The target is a putative 6-carboxy-5,6,7,8-tetrahydropterin synthase (QueD) from Pyrococcus abyssi, and the binder is an antibody Fv.

Target sequence: MKRVVSIKRRIYWTKEFDSSHFLELEYESKCRRLHGHTYRVEVEIEGEPNEHGMIFDFNHLSELIKTLDHKVIVSEKWVRYEEGYVLIEKNDKLLKLPRSEVVVIDKPNVTAEYIAEWISERILENAGENVREIRVRVWEDPRSYAEITLTLKPQGS

Starting design: VH: QVQLVESGGGVVQPGRSLRLSCTASGFLFSSYRMHWVRQAPAKGLEWVATISYDASKKQYADSVEGRFTFSRDNSQDTLYLQLNSLRPEDTAVYYCAKIWYDNERYFDYWGQGTMVTVSS VL: AIRMTQSPSSFSASTGDRVTITCRASFGISNFVAWYQQKSGKAPKFLIYKASTLQSGVPSRFSGSGSGTDFTLTINSLQSEDFATYYCQQYRSYPLTFGQGTRVEIT

The site spans helices, strands and loops. It combines hydrophobic and aromatic residues (Leu64, Tyr81, Val103, Val104, Trp118) with acidic ones (Glu76, Glu83, Asp106, Glu121, Glu125) and basic ones (Lys77, Arg99, Lys107, Arg122).

Binder residues are marked VH or VL, and unmarked residues belong to the target. Numbering runs sequentially along each chain and follows no antibody scheme. Each design is made from the template, the best design so far. Nothing here is measured; every structure and effect is a prediction.

Problem: Suppose the starting design carries VH Y32D and VL F32P. Is it predicted to become a poorer binder?

Solution: Yes, a far poorer one. In the template, VH Tyr32 in CDR-H1 lies against Glu121 and Arg122 and hydrogen-bonds to Glu125, while VL Phe32 in CDR-L1 rests on Arg99. The mutant cannot be placed reliably on the target. Losing both rings and putting a carboxylate near two glutamates are plausible causes, but the mutations cannot be judged separately. Neither is kept.

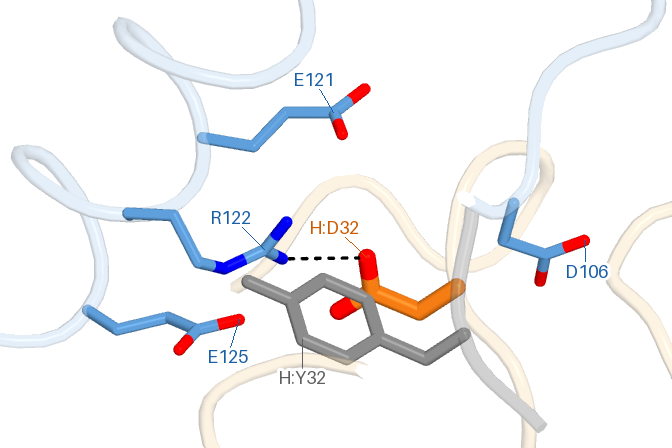
VH Y32D with Asp106, Glu121, Arg122 and Glu125, showing the old side chain in gray, the new one in orange and target residues in blue. Dashes in these pictures mark polar contacts in a single prediction; only those that persist from model to model count as bonds in the text.

Problem: Up, down or flat: predicted binding after VH F27M and VH R33H?

Solution: Sharply down, and the template stands. Within CDR-H1, VH Phe27 only grazes Leu124, whereas VH Arg33 makes a salt bridge with Glu76 and a backbone hydrogen bond with Asp106. The arginine therefore seems the greater loss, although this double mutant has no trustworthy pose to confirm it.

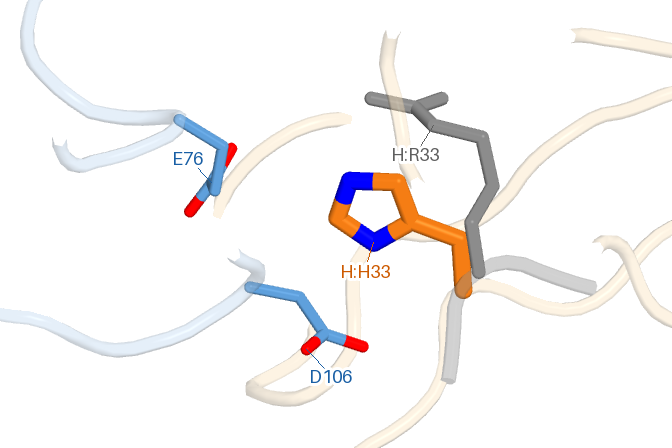
VH R33H with the target's Glu76 and Asp106.

Problem: Is a design with VL F27K and VL F32Y expected to bind more tightly or more loosely than the template?

Solution: Slightly more tightly, by prediction, and it becomes the template. In CDR-L1, VL Phe27 has no lasting contact, but the lysine replacing it forms a salt bridge with Glu83. VL Tyr32 rests on Arg99 as the phenylalanine does, and VH Tyr53 loses its packing against Glu76. The new charge pair may explain the gain, though neither mutation is tested alone.

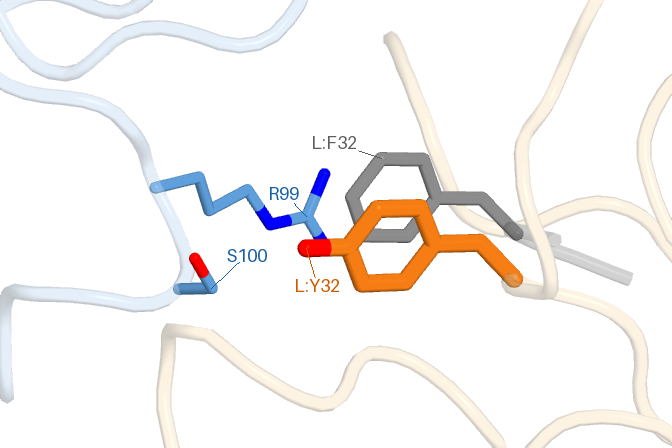
VL F32Y with the target's Arg99 and Ser100.

Problem: Suppose VH W100E is present. Is the design predicted to be a poorer binder?

Solution: Yes, a far poorer one, and it is set aside. VH Trp100 in CDR-H3 nestles against Leu64, Thr67 and Arg122, with a backbone hydrogen bond to Arg122 and another hydrogen bond to Glu125. With glutamate, no dependable binding mode emerges. A smaller, charged side chain probably cannot cover this partly nonpolar patch, and Glu125 may repel it.

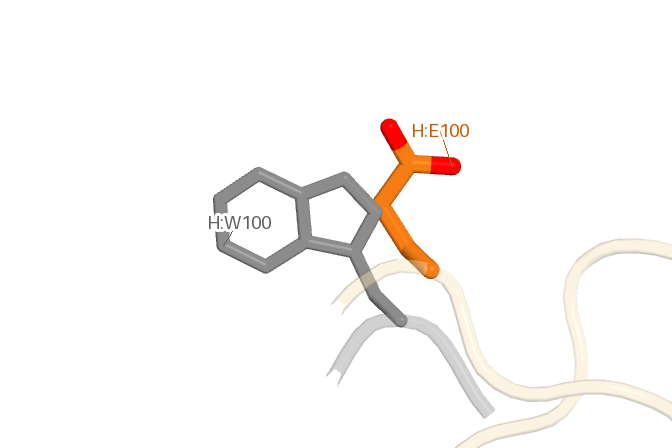
VH W100E, with the old binder laid onto the new pose.

Problem: Does predicted binding go up, go down or stay flat after VH D54Q and VL K27F?

Solution: It goes far down, so neither mutation is kept. The design removes two salt bridges, from VH Asp54 in CDR-H2 to Lys77 and from VL Lys27 to Glu83, and its pose is uncertain. Those losses may outweigh any relief of repulsion between VH Asp54 and Glu76. Still, the starting design tolerates VL Phe27, and the contacts do not fully explain so large a drop.

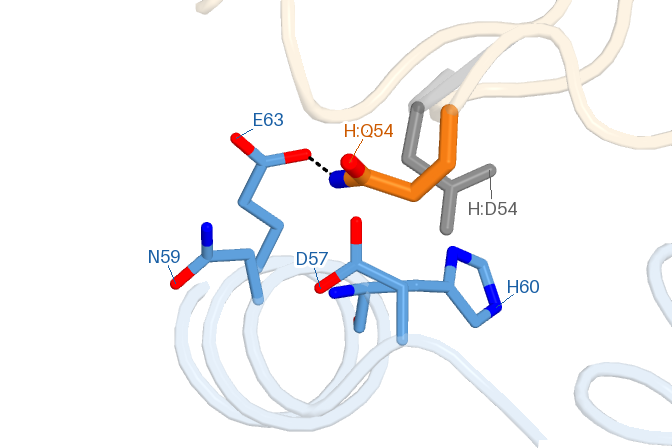
VH D54Q, with the old binder laid onto the new pose and the target's Asp57, Asn59, His60 and Glu63 drawn.

Problem: Can you tell whether VH L28V with VH D102S is predicted to bind more tightly or more loosely than the template?

Solution: More tightly in the model, and both mutations carry forward. VH Asp102 in CDR-H3 sits near the like-charged Asp106. Serine gives up the contacts with Tyr81 but stays against Val104 and hydrogen-bonds to Asp106, plausibly turning repulsion into attraction. In CDR-H1, VH Val28 touches only Glu121, whereas leucine also reaches Leu124 and Leu150. Elsewhere, VL Arg92 gains a salt bridge with Glu83 and VH Lys98 settles against Glu125, while CDR-H2 loses contacts with Lys77, including the VH Asp54 salt bridge. The credit belongs to the pair.

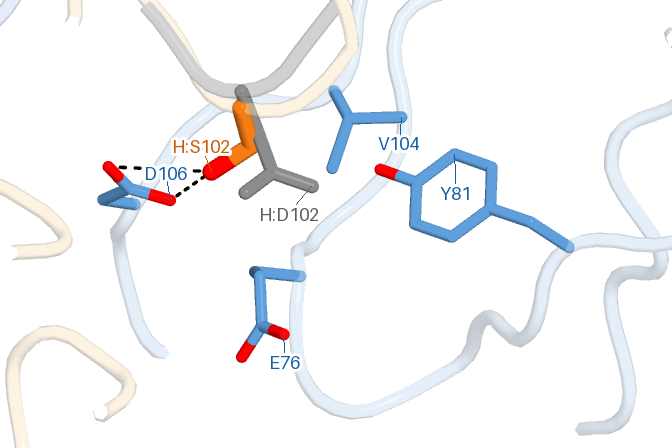
VH D102S with the target's Glu76, Tyr81, Val104 and Asp106.

Problem: Suppose the template acquires VH R105D. Is a poorer binder expected?

Solution: Yes, a poorer one is predicted, and the template stands. VH Arg105 in CDR-H3 leans on Tyr81, close to the like-charged Arg99. Reversing its charge might seem helpful, but aspartate makes no stable target contact, probably because it is too short. The salt bridge from VH Arg33 to Glu76 also disappears, although the one from VH Asp54 to Lys77 returns.

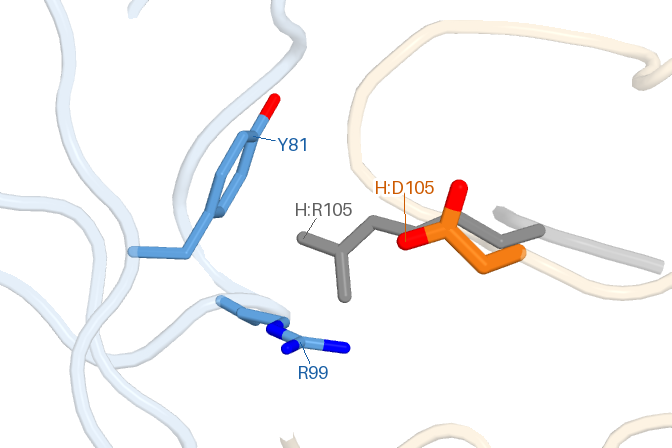
VH R105D with the target's Tyr81 and Arg99.

Problem: Up, down or flat: modelled binding after VH S102D and VL Y32A?

Solution: Far down, and both are discarded. In the template, VH Ser102 hydrogen-bonds to Asp106 and VL Tyr32 lies against Arg99. The mutant has no reliable pose, but it presumably restores the repulsion with Asp106 while leaving only a methyl group to meet Arg99.

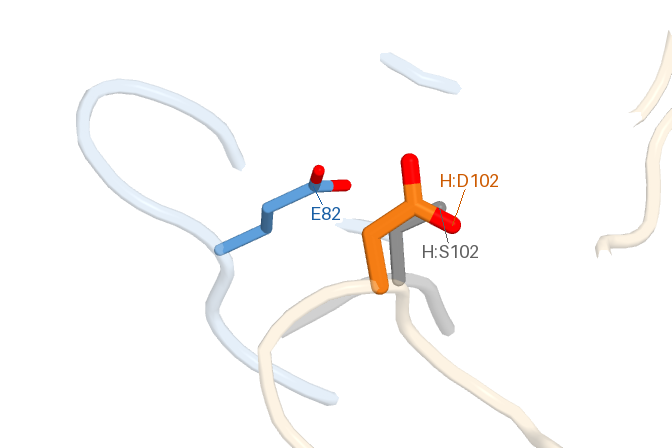
VH S102D, with the old binder laid onto the new pose and the target's Glu82 drawn.

Problem: With VH R33H alone, is the design predicted to bind more tightly or more loosely than the template?

Solution: Much more loosely, by prediction, so the arginine stays. Histidine still touches Glu76 and Asp106 but makes neither the salt bridge nor the backbone hydrogen bond. VH Lys57 also loses contacts with Glu76 and Val79, and VH Tyr101 with Thr67, despite some gains at Lys77 and Glu121. This mutation is damaging by itself, which suggests that the acidic patch needs more reach and positive charge than a mostly neutral histidine offers.

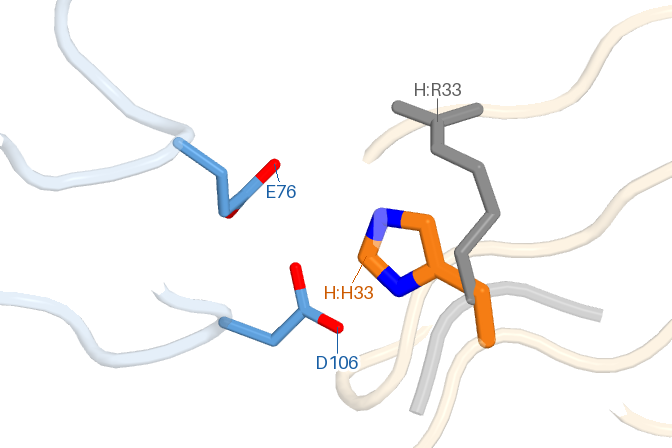
VH R33H with the target's Glu76 and Asp106.

Problem: Suppose VH S102D comes with VL Y32H. Is this predicted to be a poorer binder than the template?

Solution: Yes, far poorer, and it is not kept. The design replaces the serine that bonds to Asp106 and the tyrosine that covers Arg99, and its placement is uncertain. Like alanine, the small polar histidine ring fares badly alongside VH Asp102, but neither design shows how the two positions share the loss.

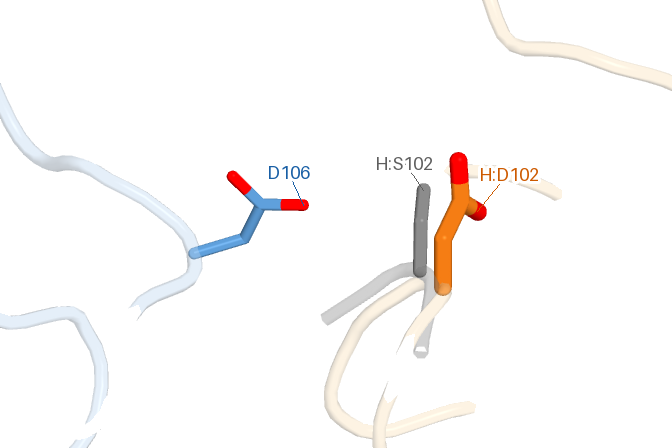
VH S102D, with the old binder laid onto the new pose and the target's Asp106 drawn.

Problem: Up, down or flat: predicted binding after VH R105Y?

Solution: About flat, so the template is unchanged. Tyrosine keeps arginine's contact with Tyr81, removes the like charge beside Arg99, and both lies against that residue and hydrogen-bonds to it. VH Ser102 gains a backbone hydrogen bond with Tyr81. These gains may be offset elsewhere, since VL Arg92 loses its salt bridge with Glu83 and VH Lys98 its packing against Glu125.

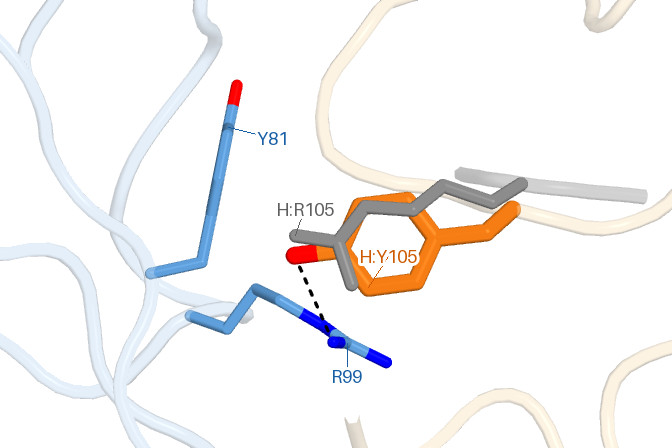
VH R105Y with the target's Tyr81 and Arg99.

Problem: Would you expect the VH R105W design to bind more tightly or more loosely than the template?

Solution: More tightly, the prediction says, and it becomes the template. Tryptophan lies against both Tyr81 and Arg99 without arginine's positive charge. VH Ser102 gains the backbone hydrogen bond with Tyr81 and VH Asp54 regains its salt bridge with Lys77, while VH Lys98 loses its packing against Glu125. Aspartate and tyrosine also remove the positive charge without benefit, so the broad indole surface may be what matters.

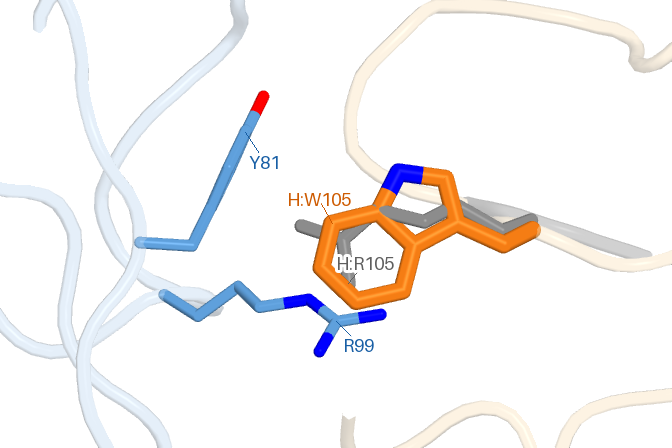
VH R105W with the target's Tyr81 and Arg99.

Problem: Suppose VH K57H is added. Is the result predicted to be a poorer binder?

Solution: No, about as good as before, and the template stands. VH Lys57 in CDR-H2 forms a salt bridge with Glu76 and hydrogen-bonds to the backbones of Glu76 and Val79, whereas histidine holds no lasting contact. The salt bridge from VL Lys27 to Glu83 is also lost. New hydrogen bonds may compensate, from VH Ser56 to Lys77 and from VH Asn103 to the backbones of Arg99 and Val104. A well-connected residue can thus be replaceable.

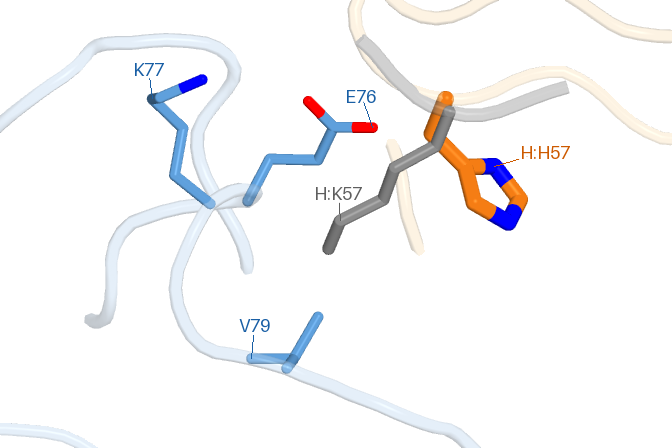
VH K57H with the target's Glu76, Lys77 and Val79.

Problem: Is computed binding up, down or flat after VH V28H?

Solution: Roughly flat, and the valine stays. Histidine keeps valine's packing against Glu121 and adds a hydrogen bond to it. VH Tyr32 gains contacts with Glu121 and Arg122, and VH Gln1 a backbone hydrogen bond with Ala127, but VH Asp54 loses its salt bridge with Lys77. The changes appear to balance.

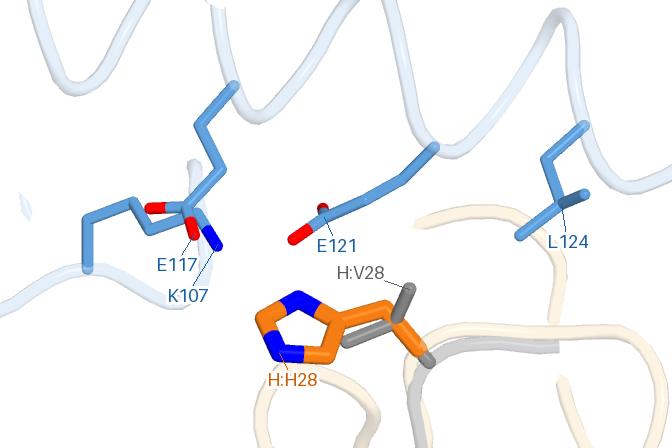
VH V28H with the target's Lys107, Glu117, Glu121 and Leu124.

The best design overall carries VH L28V, D102S and R105W together with VL F27K and F32Y. Its interface is modelled with confidence, and it is predicted to bind far better than the starting design.

Final design: VH: QVQLVESGGGVVQPGRSLRLSCTASGFVFSSYRMHWVRQAPAKGLEWVATISYDASKKQYADSVEGRFTFSRDNSQDTLYLQLNSLRPEDTAVYYCAKIWYSNEWYFDYWGQGTMVTVSS VL: AIRMTQSPSSFSASTGDRVTITCRASKGISNYVAWYQQKSGKAPKFLIYKASTLQSGVPSRFSGSGSGTDFTLTINSLQSEDFATYYCQQYRSYPLTFGQGTRVEIT

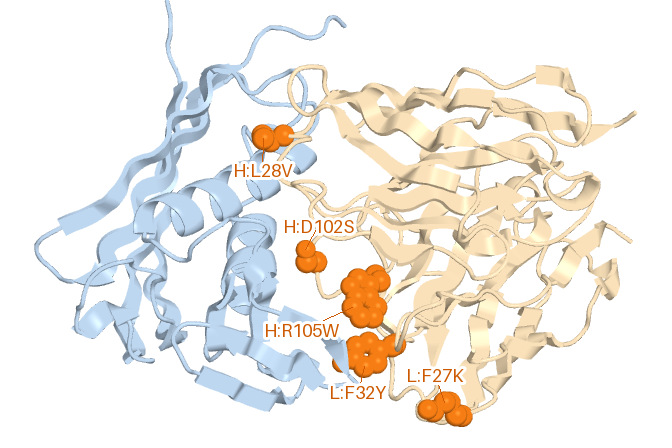
The final complex, with the target in pale blue, the binder in pale orange and the side chains that differ from the start as orange spheres.

Against this target, the predictions most clearly favor a long, positive arginine at VH 33 facing Glu76, a tryptophan at VH 100 against Leu64, Thr67 and Arg122, and another tryptophan at VH 105 across Tyr81 and Arg99. On the weaker evidence of paired mutations, they favor a small, neutral hydrogen-bonding residue at VH 102 beside Asp106, tyrosine at VH 32, tyrosine or phenylalanine at VL 32, and perhaps lysine at VL 27 and aspartate at VH 54. VH 28 and VH 57 are more forgiving, as each accepts histidine. The predictions argue against histidine at VH 33, against acidic side chains at VH 100 and VH 105, and probably against acidic ones at VH 32 and VH 102, where the target presents negative charge of its own.